Client: The target is a DinB family protein from Bacteroidota: MNSKTTIINSLRNSVENFNELISNLNKEEFETNINNKWSAGQDLFHLIKLLRILNIAYLIPKPLLGLLYGINKDEQRSFELLQSKYKKALANGAKSPSIYIPKPVLFENKISLLEKHQLLNEKFIEKINKHTDAELDKFKLPHPILGKVSLRELVLFTTFHTIHHFELLKLKLNKN

The starting minibinder is: QDSFFDSILRIAQFALKKLSKFGGDDASEWTSELQDELEDYREDFELFGSDDDDDDDDDDDYF

Folding the sequences together gives this model.
Amino acid sequence: MNSKTTIINSLRNSVENFNELISNLNKEEFETNINNKWSAGQDLFHLIKLLRILNIAYLIPKPLLGLLYGINKDEQRSFELLQSKYKKALANGAKSPSIYIPKPVLFENKISLLEKHQLLNEKFIEKINKHTDAELDKFKLPHPILGKVSLRELVLFTTFHTIHHFELLKLKLNKN
Amino acid sequence: QDSFFDSILRIAQFALKKLSKFGGDDASEWTSELQDELEDYREDFELFGSDDDDDDDDDDDYF
């Protein structure tokens, strides 16, 4: 279930599904902040920013990660376990370091942002592929909600985080 | 989220400044890729990068 091929396919599918939802939105649906919640455009920008950071993080020299965060000796946690921990933390009022309404994201940028989202995800996948399975399991990064996670587990997080925003966006827009 | 992003940026910058000369066979390749990714981040998303997530005086909050 957590093989490199499987986690890459899940990650790719999550971005494709999110982008398909966004691609069908008109200007009002894309730009509107309903009840002080992020617009669809702002959700898309948020996911793009995470992928930018991940493309940087996976280039950090692995000996440096080992020095800073140690070597992982624990079993890899499942997608379902990590997703459940994430959702439970959010339900218990886990606080984002900063809560704000970002800059408006305009409809004329929708197509270019969708292209950027897909491009950055494929670049991230390329970096995942360049890591051995041992590297993905051995090195860690601290996640603000999940604590220290292996590089493999952070790929799992990226997938269910995209799915989480996909589901929230569908609810905000009253779509099935 | 902000502290995670800022910590990654600081660690990446540290690696470029202090470790780029100690790389193995692929040192010039990884430093060039990392420089490019950092520059792309700064150009596209300075709004997040302008939040100075420096010191709550508790480094454990960031990693």

Consultant: All structures and effects on binding here are a model's predictions, presumably reasonable guesses, and none is measured.

Client: What does D2L+F14L+F63N do to the binder?

Consultant: Computed binding goes down. In the first helix, F14 rests against target L64, which the smaller leucine only grazes. Loop positions 2 and 63 have no lasting contact before or after. Weaker hydrophobic packing may contribute, but the binder also shifts, and no single replacement can be blamed.

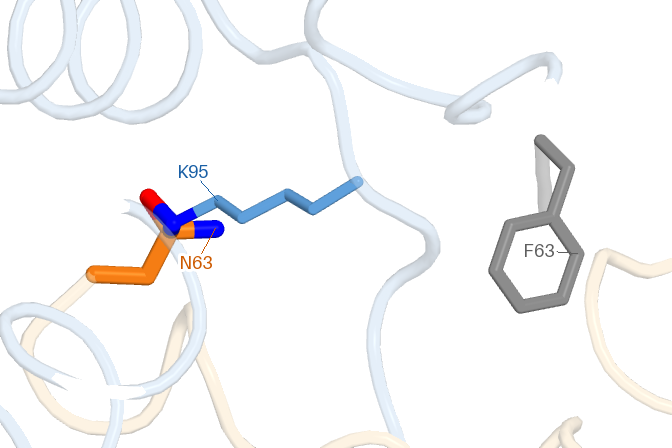
F63N near target K95, with the old binder overlaid on the new pose, the old side chain gray, the new one orange and target residues blue. Here and below, any dashes link polar atoms that lie close in one sampled model; the text goes by what most predictions agree on, which may be fewer bonds.

Client: What about I11A?

Consultant: Predicted binding is essentially unchanged. I11, in the first helix, lies against target I60, L64, L68 and Y69. Alanine keeps only faint contact, and binder I8 loses target I60. The contacts don't explain why this costs so little.

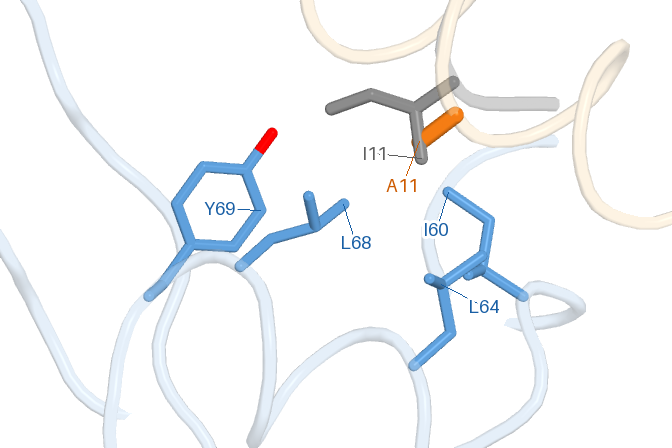
I11A beside target I60, L64, L68 and Y69.

Client: And I8A+L34F+F48K?

Consultant: This variant is a far poorer predicted binder, with no reliable placement on the target. In the parent sequence, I8 nestles among target I53, I56, A57 and I60, second-helix L34 meets target I56 and L59, and loop F48 has no stable partner. Shrinking one hydrophobic side chain while enlarging another may spoil the fit, though their effects cannot be separated.

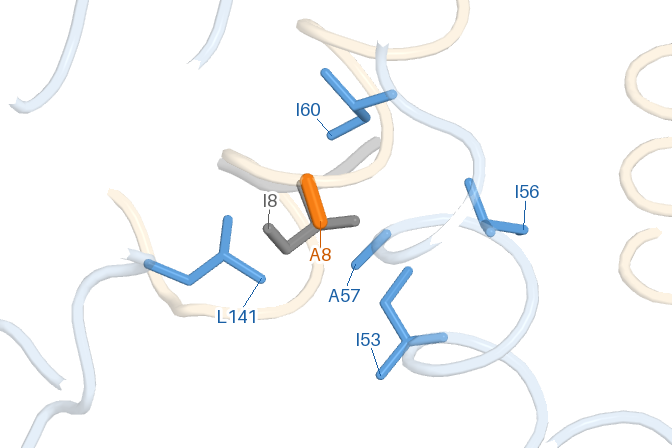
I8A with target I53, I56, A57 and I60.

Client: How does binder F45L fare?

Consultant: Computed binding stays about level. This second-helix phenylalanine touches the target's F45, I48, K49 and R52, while leucine keeps only K49. The binder shifts, bringing its F48 against target N109 and L113, which may compensate.

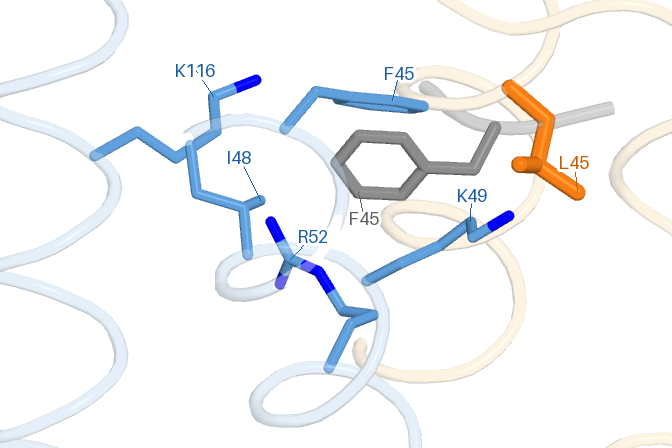
Binder F45L near the target's F45, I48, K49 and R52.

Client: What happens with D61S?

Consultant: It makes little difference to predicted binding. D61, in the acidic tail, has no persistent contact in this parent sequence, and serine merely brushes target K95.

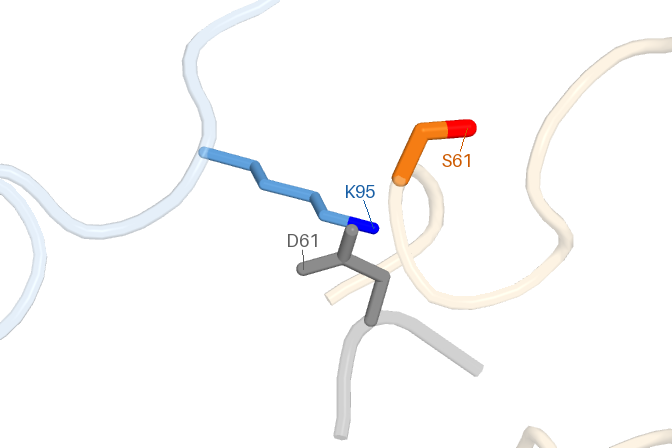
D61S near target K95, with the old binder overlaid on the new pose.

Client: What about E33I+D40G+F45Y, in the second helix?

Consultant: The combination is predicted to improve binding and becomes the parent sequence. Isoleucine keeps position 33 against target L59, plausibly suiting that nonpolar neighbor better than glutamate. G40 trades a salt bridge to target R52 for a backbone hydrogen bond. Y45 loses the phenylalanine's contacts, while binder F48 gains target N109 and L113. Which replacement helps is unresolved.

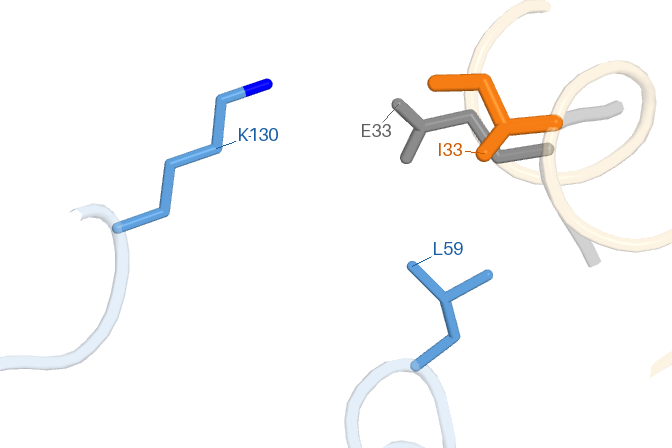
E33I with target L59 and K130.

Client: And E37Y?

Consultant: Computed binding goes down sharply, and the binder has no dependable pose. E37, in the second helix, touches target N55 and forms salt bridges with target K123 and K127. Tyrosine is bulkier and uncharged, so the lost charge pairing is a likely cause.

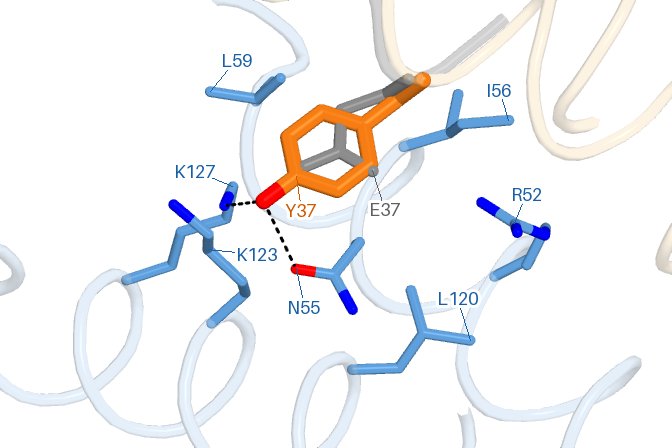
E37Y near target N55, K123 and K127.

Client: Does D60T change anything?

Consultant: Predicted binding holds roughly steady. The tail's D60 leans on target W38, whereas threonine only skims target K95, suggesting that the W38 contact is dispensable.

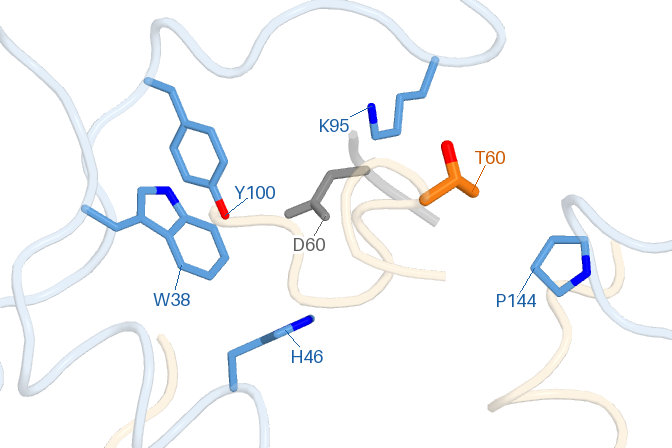
D60T with target W38, H46 and K95.

Client: How about L19A+E37L+L38R?

Consultant: These are predicted to diminish binding greatly, leaving the docking uncertain. First-helix L19 only grazes target P61 in the parent sequence. E37L again removes the acid paired with the target's lysines, and L38R puts a charge where leucine met hydrophobic target I56. Either could be costly.

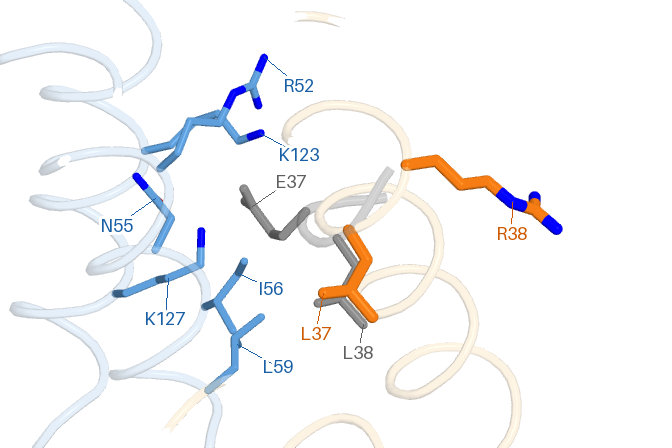
E37L+L38R overlaid on the parent sequence's pose, near target I56, K123 and K127.

Client: What does D60F do?

Consultant: It is neither a better nor a poorer predicted binder. Phenylalanine gives up target W38 for glancing contact with target G93 and S96. Like threonine, it suggests that position 60 needs no charge.

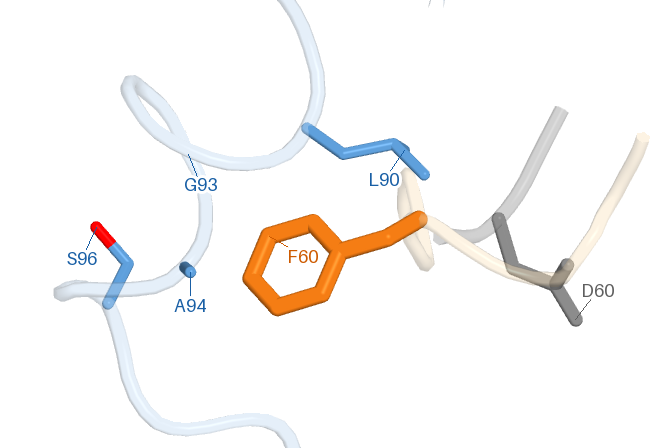
D60F near target G93 and S96, with the old binder overlaid on the new pose.

Client: And L34F+F48P+D60E?

Consultant: Computed binding drops steeply. Position 34 extends its contact from target L59 to I56 and I60 as well, but P48 loses the phenylalanine's hold on the target's F45, N109 and L113, and E60 loses target W38. Since position 60 tolerates other replacements, suspicion falls on crowding at 34 or the lost ring at 48.

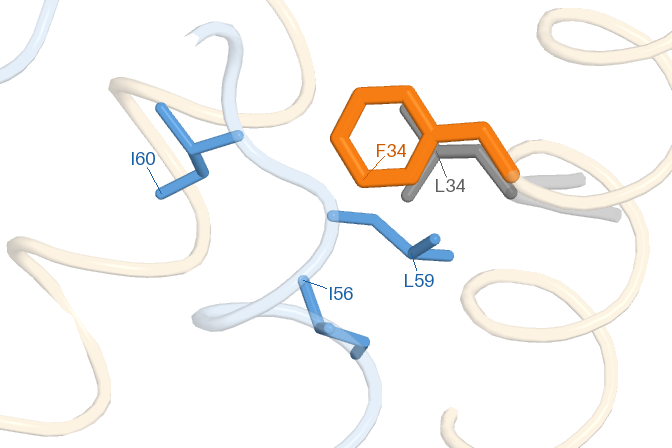
L34F against target I56, L59 and I60.

Client: What about E37R+F48L+D58N?

Consultant: The result is a much poorer predicted binder, without a trustworthy pose. Arginine puts a positive charge where E37 paired with target K123 and K127, probably repelling them. Position 48 also loses its ring, while tail residue D58 had no regular partner. The charge reversal is plausible as a cause but isn't isolated.

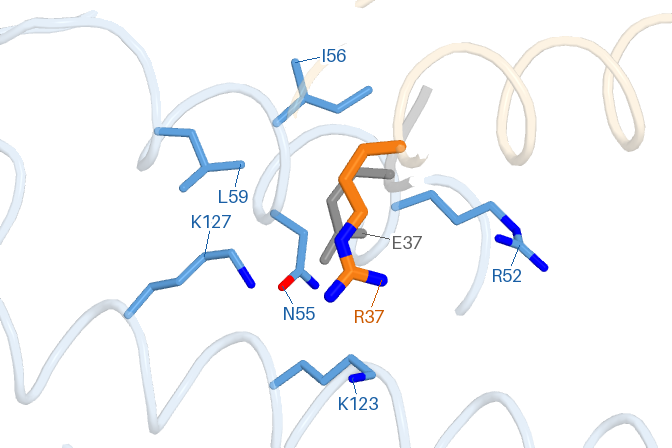
E37R near target N55, K123 and K127.

Client: How does Y45V do?

Consultant: It is predicted to boost binding and is carried into the parent sequence. Tyrosine had no consistent contact, and valine lightly touches the target's F45 and K49. Nearby, binder Y41 gains contact with target K49 and I53. The compact valine may let the helix settle better, although the earlier leucine brought no gain.

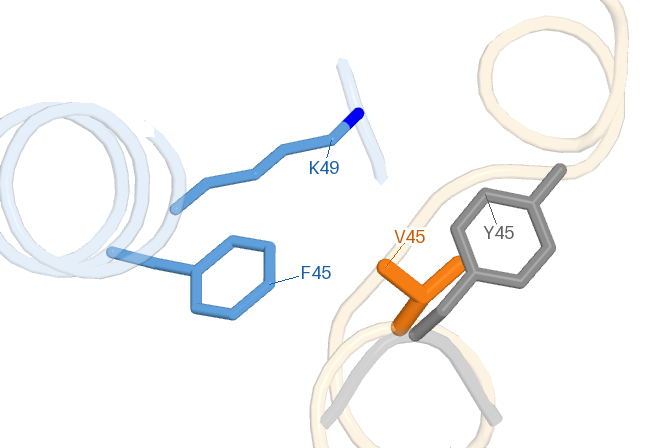
Binder Y45V beside the target's F45 and K49.

Client: And E37N+D61Q+F63L?

Consultant: Together they are predicted to impair binding severely. Neutral N37 touches target I56 but loses the salt bridges. In the current parent sequence, D61 hydrogen-bonds to target H46 and, through its backbone, H161; glutamine only brushes target H46 and H165. Position 63 moves from target A94, K95 and I145 to Y86 and P144. The decline fits a need for E37's charge, though the tail may contribute.

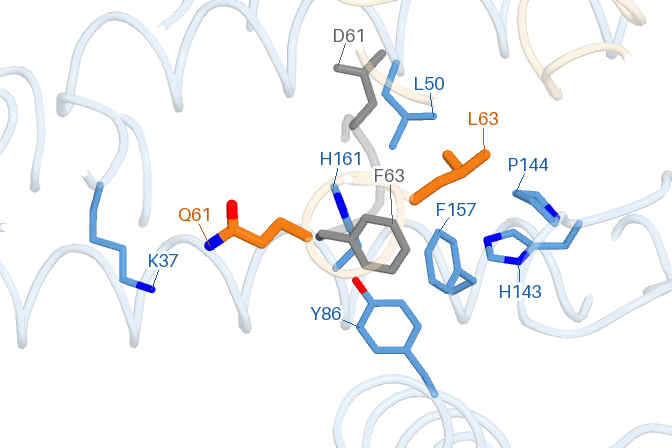
F63L+D61Q near target Y86, P144 and H161, with the old binder overlaid on the new pose.

Client: What happens with I8W?

Consultant: Computed binding hardly moves, so I8 stays. Tryptophan keeps target I53 and A57, exchanges I56 and I60 for L141, P142 and L154, and hydrogen-bonds to the backbone of P142. Binder F5 loses target K49, and binder L9 switches from target I53 to I56. The site seems to accommodate the ring, with gains and losses cancelling.

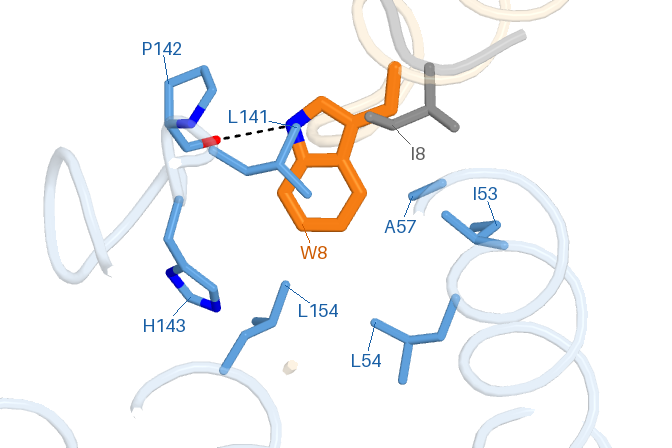
I8W among target I53, A57, L141, P142 and L154.

Client: What about F4M+W30N+D61H?

Consultant: Predicted binding falls a long way, and the binder shifts. In the first helix, F4 covers target P142 and P144, while methionine keeps only P144. In the second, W30 lies against target P61 and hydrogen-bonds to the backbone of target L59; asparagine does neither. H61 trades its hydrogen bonds for contact with target W38. Losing aromatic rings that suit prolines may matter, but the replacements aren't separated.

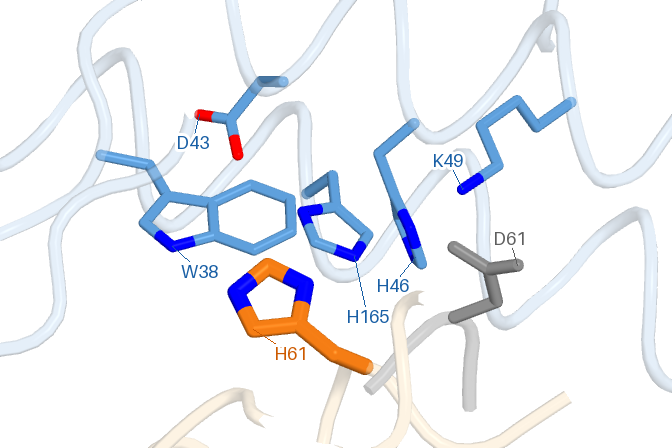
D61H near target W38, H46 and H165.

Client: And L47V?

Consultant: Computed binding is much the same. At the end of the second helix, either residue hydrogen-bonds to target K103 through its own backbone, which probably explains the tolerance.

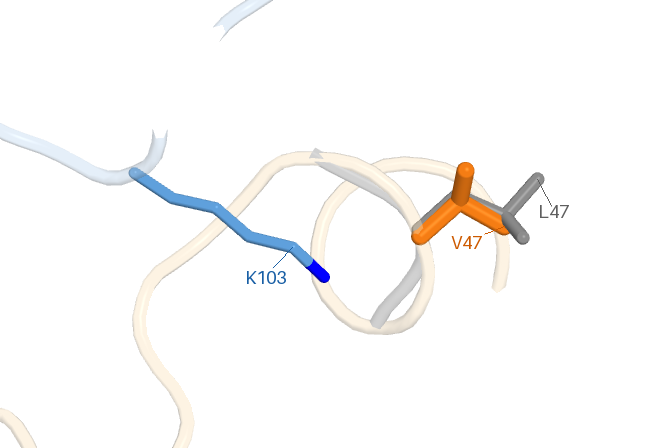
L47V beside target K103.

Client: Which design comes out best?

Consultant: The best predicted binder carries E33I+D40G+F45V relative to the start, and its interface is modelled with confidence: QDSFFDSILRIAQFALKKLSKFGGDDASEWTSILQDELEGYREDVELFGSDDDDDDDDDDDYF

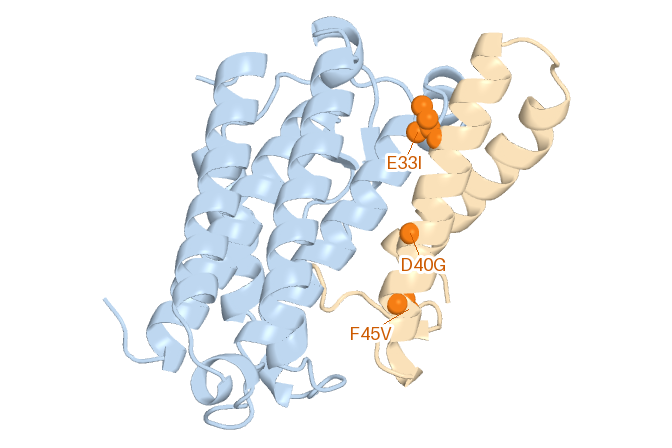
The final complex, with the target pale blue, the binder pale orange and side chains that differ from the start as orange spheres.

Client: What does this target want from a binder?

Consultant: The predictions favor two helices covering the target's hydrophobic stretch from I53 to L64, using binder F5, I8, L9, F14, I33, L34, L38 and Y41. Aromatic F4 and W30 meet target prolines, and F48 lies by the target's F45 and L113. Support for these comes mostly from contacts and combined replacements. Position 8 accepts tryptophan and position 11 alanine, without benefit.

The clearest preference is for glutamate at 37, facing target K123 and K127: every variant replacing it is a far poorer predicted binder. Binder D44 similarly pairs with target R52 and K116, though it was never varied. At binder position 45, compact valine is favored over tyrosine. Positions 47 and 60 tolerate the single replacements tried, and the tail's contacts vary between predictions, so they deserve less trust.

The predictions argue against removing or reversing the charge at 37 and, more tentatively, against phenylalanine at 34, a charge at 38, or losing the rings at 4, 14, 30 and 48.